A glutamate on an alanine-rich helical surface is the landmark of this site on the colicin D immunity protein domain-containing protein from the Rhizobium/Agrobacterium group. A 76-residue minibinder starts with a leucine, a lysine and an isoleucine around that glutamate, and its third helix supplies most of the interface.

Target, possibly one domain of the protein: MKKIDDLIASVQSIHGRYAAGRMERETVREWVLGLGGYPSPFAEALAIAMDWFRGKHDLDAEDLKTRDLAVLKAIAEAAET

Starting binder: MSEEERRELREFKRRIRKEAEKMSIEEIEEALEEVKEDLRRGSPKAFPYLLIALVILRMVYDAKLEERERRKGKKQ

Computed backbone of the complex, before any changes:
Amino acid sequence: MKKIDDLIASVQSIHGRYAAGRMERETVREWVLGLGGYPSPFAEALAIAMDWFRGKHDLDAEDLKTRDLAVLKAIAEAAET
Amino acid sequence: MSEEERRELREFKRRIRKEAEKMSIEEIEEALEEVKEDLRRGSPKAFPYLLIALVILRMVYDAKLEERERRKGKKQ
């Protein structure tokens, strides 16, 4: 069973590095899409966040990054719930 | 995140849990569908609140379903 506290720390680290321009979007996407093994109801919230990264978005790069960061923040906040 | 934002999120979590506990199973099902629809349309600022709402609504929903099943089992 995976620990949610470890996930929160990891997501916050990914968020910080991505916000700072130290990580490519594709790396963030692949990391998020590799998440799994968490219990309900968090698993359902995570699945929705993963759908964001799975889908195509008609946004310019800066708007896309803003939304990506919001989704990462949402994962962490949902996990803390 | 600022201290004010943390305070807002904590209060939101409290409020949603309190409201969800008053709701019927059917009302929670409707609320879950509304949250999912809002996630499809939502702005970046709303997304953390919507995912929190989803988690809390689902936690309360599961608890109410378990309670209903316990009552059915004990009466049979």
């Amino acid at each position: 069973m995976k620990k949610i506290d470890d996930l929160i720390a990891s997501v916050q680290s990914i968020h910080g590095r991505y916000a700072a321009g130290r990580m490519e979007r594709e790396t963030v996407r692949e990391w998020v899409l590799g998440l799994g093994g968490y219990p309900s109801p968090f698993a359902e919230a995570l699945a929705i966040a993963m759908d964001w990264f799975r889908g195509k978005h008609d946004l310019d790069a800066e708007d896309l990054k803003t939304r990506d960061l919001a989704v990462l923040k949402a994962i962490a906040e949902a996990a803390e719930t | 995140m600022s201290e004010e934002e943390r305070r807002e999120l904590r209060e939101f979590k409290r409020r949603i849990r309190k409201e969800a506990e008053k709701m019927s199973i059917e009302e929670i099902e409707e609320a879950l569908e509304e949250v999912k629809e809002d996630l499809r349309r939502g702005s970046p600022k709303a997304f953390p609140y919507l995912l929190i709402a989803l988690v809390i609504l689902r936690m309360v929903y599961d608890a109410k379903l378990e309670e209903r099943e316990r009552r059915k089992g004990k009466k049979q």

All structures and binding outcomes here come from computation, not measurement. Each round makes substitutions in the best binder so far, called the reference.

Round 1. Binder Arg58 rests against target Pro41 and forms a salt bridge with target Glu44. Should I worry about changing arginine 58 to tyrosine?

Prediction: Yes, binding is expected to worsen. No reliable pose emerges, but a neutral ring cannot keep the salt bridge, which may explain the loss.

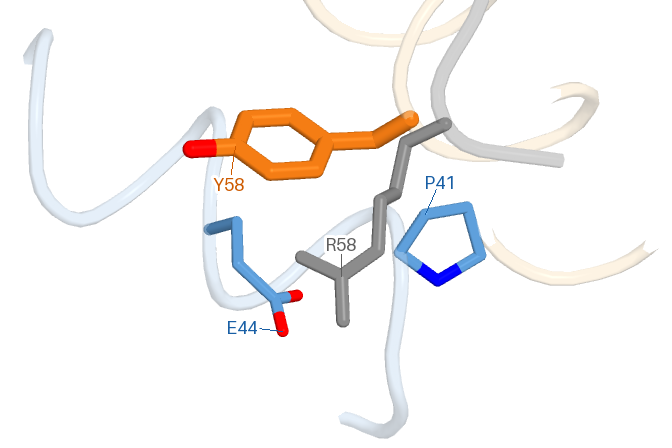
Arginine 58 to tyrosine beside target Pro41 and Glu44, with the old side chain gray, the new one orange and target residues blue. Throughout, dashed lines are the polar contacts of just the one model drawn; the text goes by what most predictions agree on, which may be fewer bonds.

Round 2. Binder Pro44, early in helix 3, lies against target Thr66 and Arg67. Would proline 44 to aspartate be a gain or a loss?

Prediction: A loss in modelled binding, with the pose left uncertain. Proline's rigid ring may suit this spot better than a negative charge, despite the target's nearby arginine.

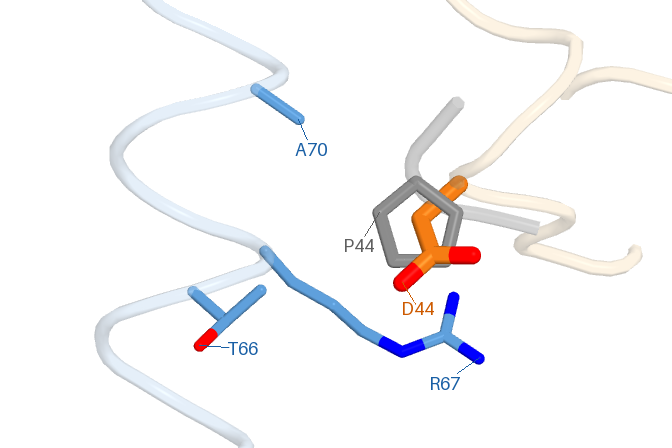
Proline 44 to aspartate, overlaid on the earlier pose, with target Thr66, Arg67 and Ala70.

Round 3. Binder Lys13, in helix 1, forms a salt bridge with target Glu77. Can the lysine 13 to alanine variant out-bind the reference?

Prediction: No, it is expected to fall short. Its placement is unclear, and alanine probably lacks the reach and charge to engage the glutamate.

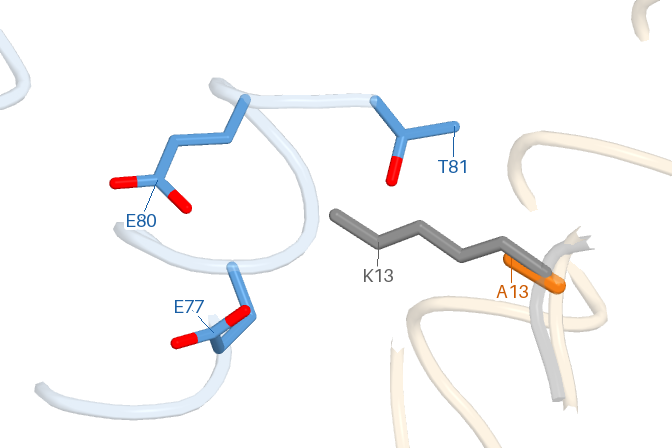
Lysine 13 to alanine, overlaid on the earlier pose, with target Glu77, Glu80 and Thr81.

Round 4. In helix 3, binder Pro44 meets target Thr66 and Arg67, binder Leu54 meets target Ala45 and Ile48, and binder Val55 meets target Thr81. What do proline 44 to lysine, leucine 54 to tyrosine and valine 55 to phenylalanine together do to the strength of the complex?

Prediction: They weaken the modelled complex and leave no dependable pose. The rings may crowd the surface, or the lysine may repel target Arg67, but no single substitution can be blamed.

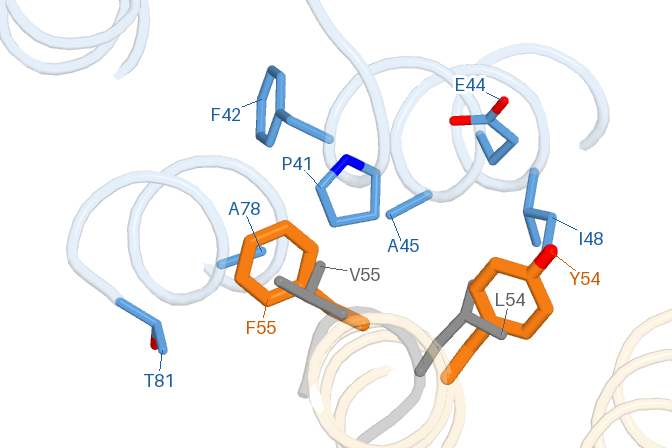
Leucine 54 to tyrosine and valine 55 to phenylalanine, with target residues including Ala45, Ile48 and Thr81.

Round 5. Binder Pro48, in helix 3, sits against target Lys73 and Ala74. Should I worry about proline 48 to valine?

Prediction: No, it is predicted to enhance binding, and this variant becomes the reference. Valine keeps both contacts and adds target Glu77, while binder Phe47 leaves target Ala74. Wider packing may help, as may restoring the backbone hydrogen-bond donor that proline lacks.

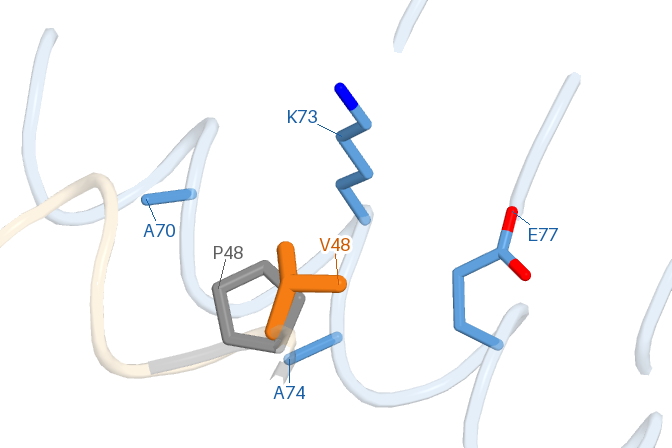
Proline 48 to valine, with target Ala70, Lys73, Ala74 and Glu77.

Round 6. Binder Leu51, in helix 3, nestles among target Ala45, Ile48 and Ala74. Would leucine 51 to lysine be a gain or a loss?

Prediction: A large loss in computed binding, with no trustworthy pose. The likely cost is burying a charge among nonpolar side chains.

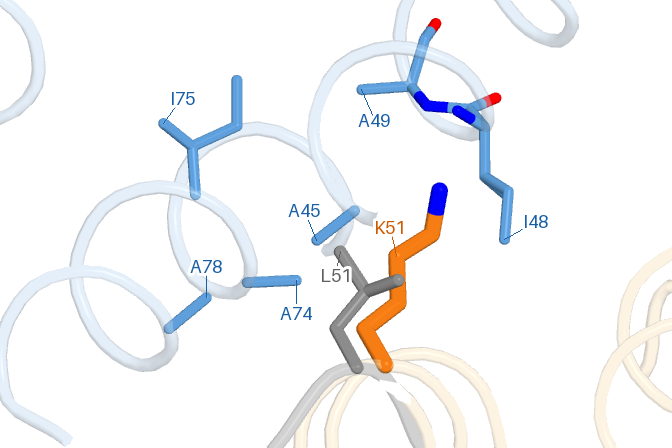
Leucine 51 to lysine, with target residues including Ala45, Ile48, Ala74 and Ala78.

Round 7. Binder Val55 touches target Thr81. Can the valine 55 to isoleucine variant out-bind the reference?

Prediction: No, its modelled binding falls short. Isoleucine meets target Ala45 and Ala78 instead, and binder Lys13 gains a hydrogen bond to the backbone of target Glu77. However, binder Leu54 loses target Ala45 and binder Ile56 loses target Thr81, suggesting that the extra bulk unsettles its neighbours.

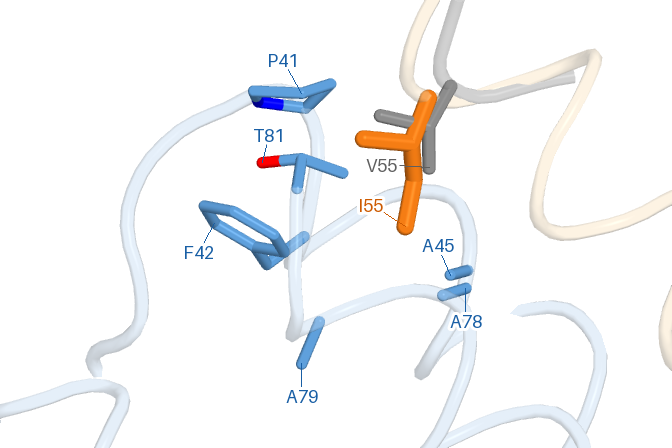
Valine 55 to isoleucine, with target residues including Ala45, Ala78 and Thr81.

Round 8. Binder Met1, at the chain's tip, leans on target Lys73 and Glu77. What does methionine 1 to serine do to the strength of the complex?

Prediction: Nothing notable is expected, so the reference stays. Serine makes no lasting contact, while binder Val55 picks up target Ala78. The methionine's contacts seem dispensable.

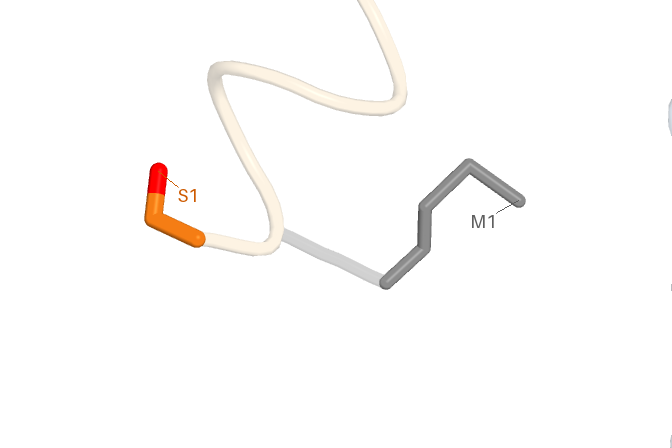
Methionine 1 to serine, with the old binder overlaid on the new pose.

Round 9. Binder Arg41, in helix 2, has no consistent contact with the target. Is arginine 41 to lysine cause for worry?

Prediction: No, it seems to leave computed binding alone, and it is not kept. Lysine preserves the charge and also finds no partner, probably leaving the interface undisturbed.

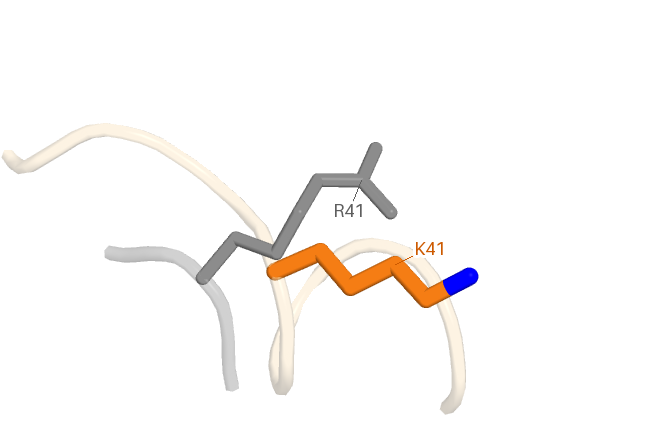
Arginine 41 to lysine, with no target residue close enough to draw.

Round 10. In the current reference, binder Lys13 only grazes target Glu77, Glu80 and Thr81. Would lysine 13 to tyrosine be a gain or a loss?

Prediction: A large loss in expected binding, and the pose is unresolved. Even with such light contact, a flexible positive side chain seems to suit this acidic patch much better than a neutral ring.

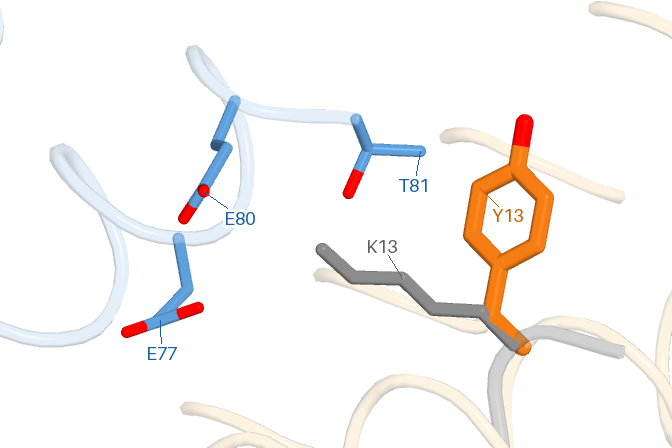
Lysine 13 to tyrosine, overlaid on the earlier pose, with target Glu77, Glu80 and Thr81.

Round 11. Binder Met59, in helix 3, rests on target Pro41. Can the methionine 59 to isoleucine variant out-bind the reference?

Prediction: No, a tie is expected, and the reference stands. Isoleucine holds the same contact, while binder Phe47 gains target Ala74 and binder Leu51 gains target Ala78. Either nonpolar side chain appears able to cover the proline.

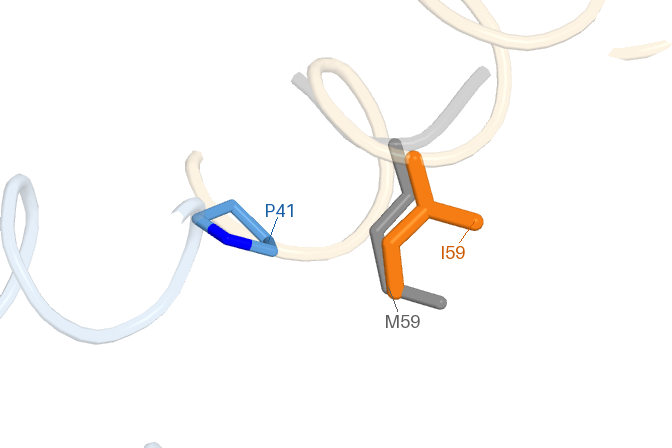
Methionine 59 to isoleucine, with target Pro41.

Round 12. Binder Ile56, in helix 3, presses against target Thr81. What does isoleucine 56 to valine do to the strength of the complex?

Prediction: It greatly weakens the modelled complex, which has no reliable pose. Valine, one carbon smaller, may fail to reach the threonine, though that contact alone hardly explains so large an effect.

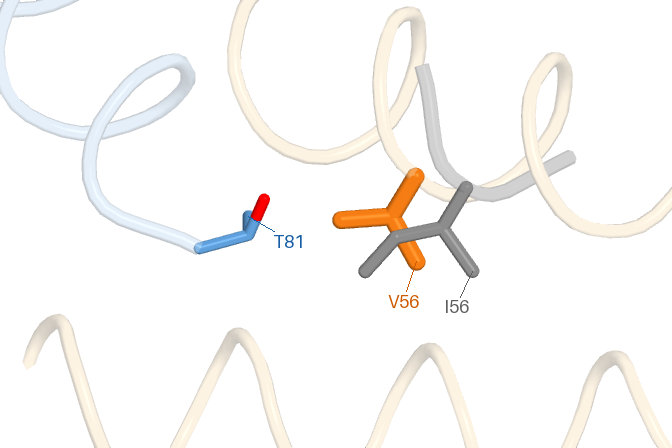
Isoleucine 56 to valine, with target Thr81.

Round 13. Binder Arg17, in helix 1, just brushes target Thr81. Should I worry about arginine 17 to lysine?

Prediction: No, computed binding is about the same, and arginine stays. Lysine has no regular target contact, suggesting that the original touch contributes little.

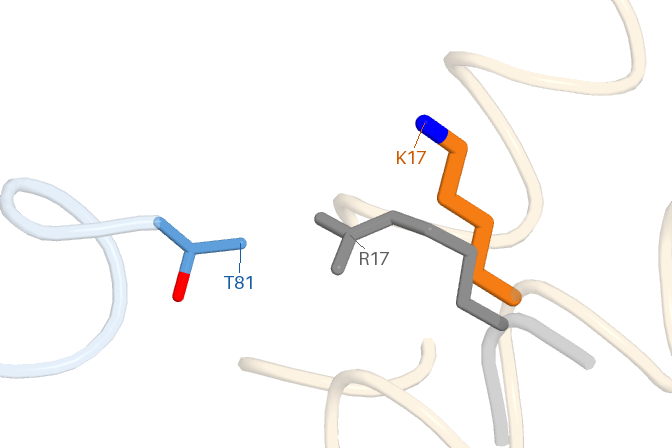
Arginine 17 to lysine, with target Thr81.

Round 14. Binder Arg40, in helix 2, makes no lasting contact with the target. Would arginine 40 to tyrosine be a gain or a loss?

Prediction: A gain in modelled binding, and the substitution is carried forward. Tyrosine has no stable target contact either, but binder Phe47 gains target Ile48 and Ala74, and binder Val55 gains target Ala78. The benefit may be indirect, through the seating of helix 3.

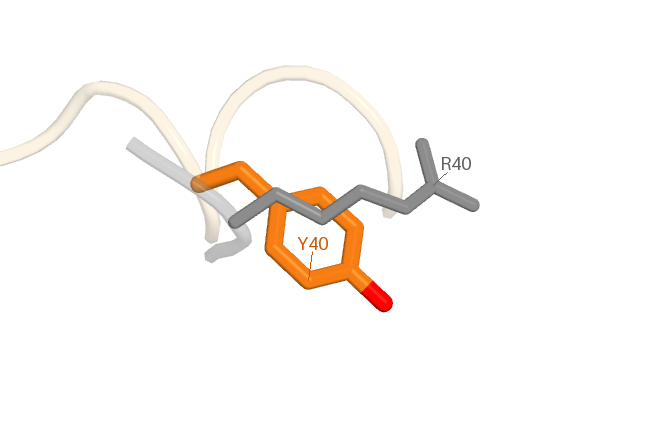
Arginine 40 to tyrosine, with no target residue close enough to draw.

Round 15. Binder Lys13 forms a salt bridge with target Glu77 in this reference. Can the lysine 13 to arginine variant out-bind it?

Prediction: Yes, it is expected to, and it becomes the reference. Arginine keeps the bridge and adds hydrogen bonds to target Thr81 and the backbone of target Glu77. Its broad guanidinium group probably helps by serving several partners while retaining the charge that alanine and tyrosine lack.

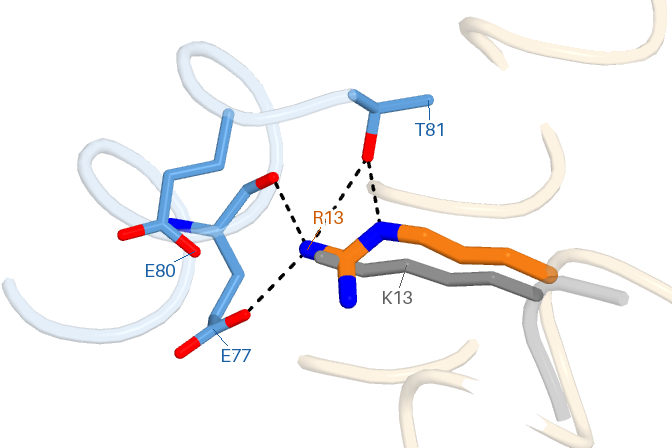
Lysine 13 to arginine, with target Glu77, Glu80 and Thr81.

Round 16. Binder Met59 still lies against target Pro41. What does methionine 59 to isoleucine do to the strength of this updated complex?

Prediction: Nothing notable is computed, and methionine stays. Isoleucine again covers the proline, supporting the idea that the two are interchangeable here.

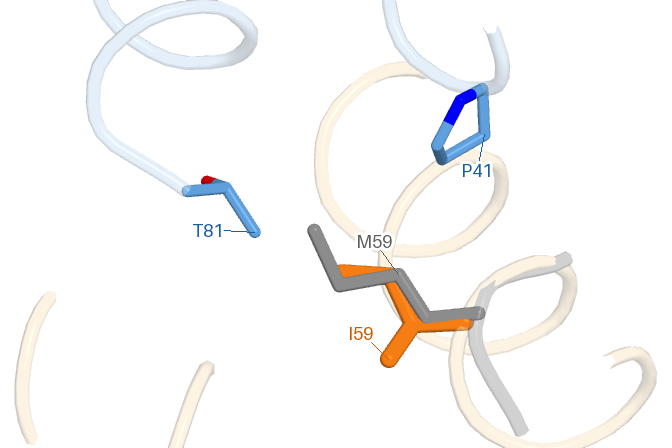
Methionine 59 to isoleucine, with target Pro41 and Thr81.

Round 17. Binder Met1 touches target Lys73, binder Leu32 in helix 2 has no regular target partner, and the backbone of binder Gly42, in a loop, hydrogen-bonds to target Arg67. Should I worry about combining methionine 1 to serine, leucine 32 to isoleucine and glycine 42 to alanine?

Prediction: No, modelled binding improves, and all three enter the reference. Alanine keeps the backbone bond, while neither serine nor isoleucine steadily contacts the target. Binder Lys36 now lies against target Glu44 and Ile48, and binder Pro44 loses target Arg67. Helix 2 may sit better, but no one substitution earns the credit, and the serine alone ties in round 8.

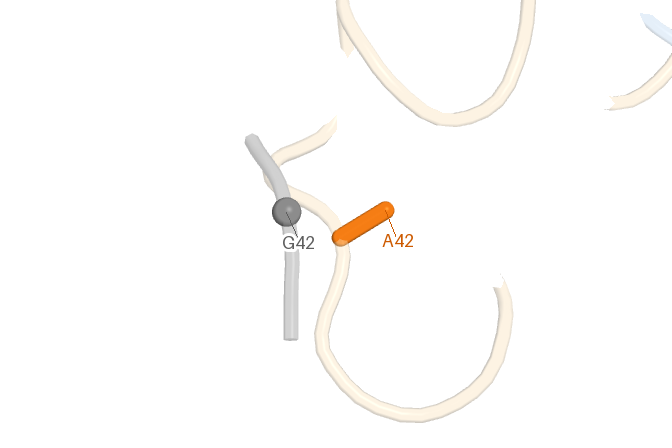
Glycine 42 to alanine, with no target residue close enough to draw.

Round 18. Binder Arg13 holds target Glu77 and Thr81 through its salt bridge and hydrogen bonds. Would arginine 13 to glycine be a gain or a loss?

Prediction: A large loss in computed binding. Those bonds vanish and the binder shifts: its Glu5 and Lys36 lose salt bridges to target Lys73 and Glu44, respectively, while its Phe47 gains target Trp52, Arg67 and Ala70. The arginine appears to anchor the wider arrangement.

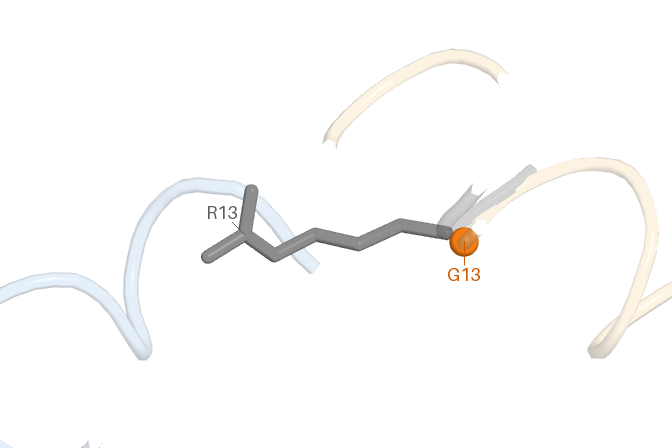
Arginine 13 to glycine, with the old binder overlaid on the new pose.

Round 19. In helix 3, binder Pro44 touches target Thr66, binder Ile52 touches target Glu77, and binder Arg58 meets target Pro41 and pairs with target Glu44. Can a variant combining proline 44 to glutamate, isoleucine 52 to leucine and arginine 58 to lysine out-bind the reference?

Prediction: No, it is expected to fall far short. Glutamate touches target Thr66, Arg67 and Ala70, leucine keeps target Glu77, and lysine meets target Pro41 and Glu44 without a salt bridge. Binder Lys36 also loses target Glu44 and Ile48. Losing both bridges to target Glu44 may outweigh a new one from binder Arg13 to target Glu80, though the substitutions' effects cannot be separated.

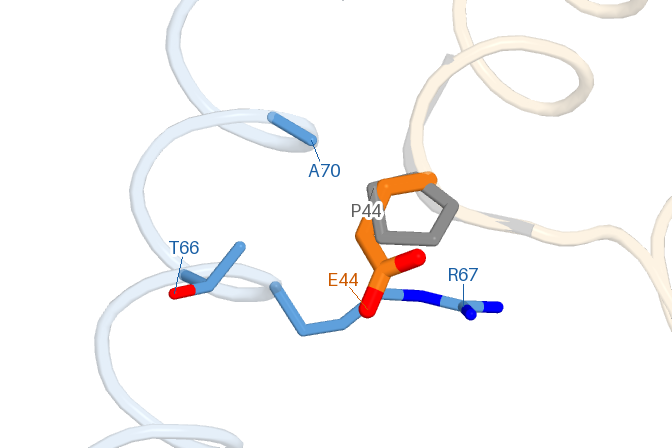
Proline 44 to glutamate, with target Thr66, Arg67 and Ala70.

The best design comes from round 17 and carries Ser1, Arg13, Ile32, Tyr40, Ala42 and Val48. It is predicted to bind far better than the start, with a confidently modelled interface.

Final binder: SSEEERRELREFRRRIRKEAEKMSIEEIEEAIEEVKEDLYRASPKAFVYLLIALVILRMVYDAKLEERERRKGKKQ

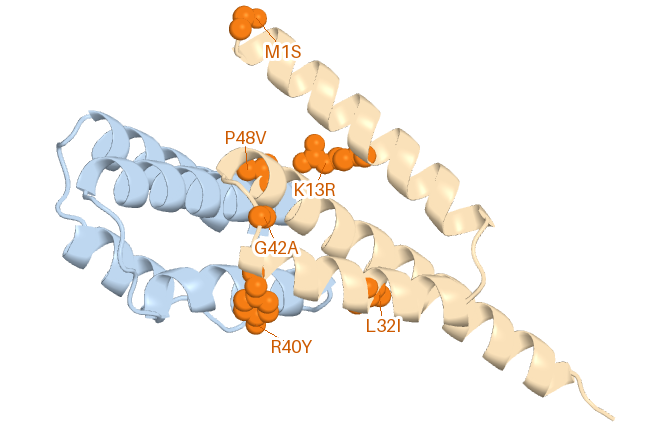
The final complex, with the target pale blue, the binder pale orange and side chains that differ from the start as orange spheres.

Against this target, the predictions favor a closely fitted nonpolar face on helix 3. Binder Val48 covers target Lys73, Ala74 and Glu77, binder Leu51 fills the patch of alanines beside target Ile48, and binder Val55 and Ile56 meet target Thr81. Binder position 59 accepts methionine or isoleucine.

Around that face, they favor long, positive side chains: above all binder Arg13 at target Glu77, with binder Arg58 and Lys36 at target Glu44. They also favor keeping binder Pro44 and adopting Tyr40, whose benefit seems indirect. They disfavor a charge at binder position 51, extra bulk at 55, a shorter side chain at 56 and loss of the positive charge at 13 or 58.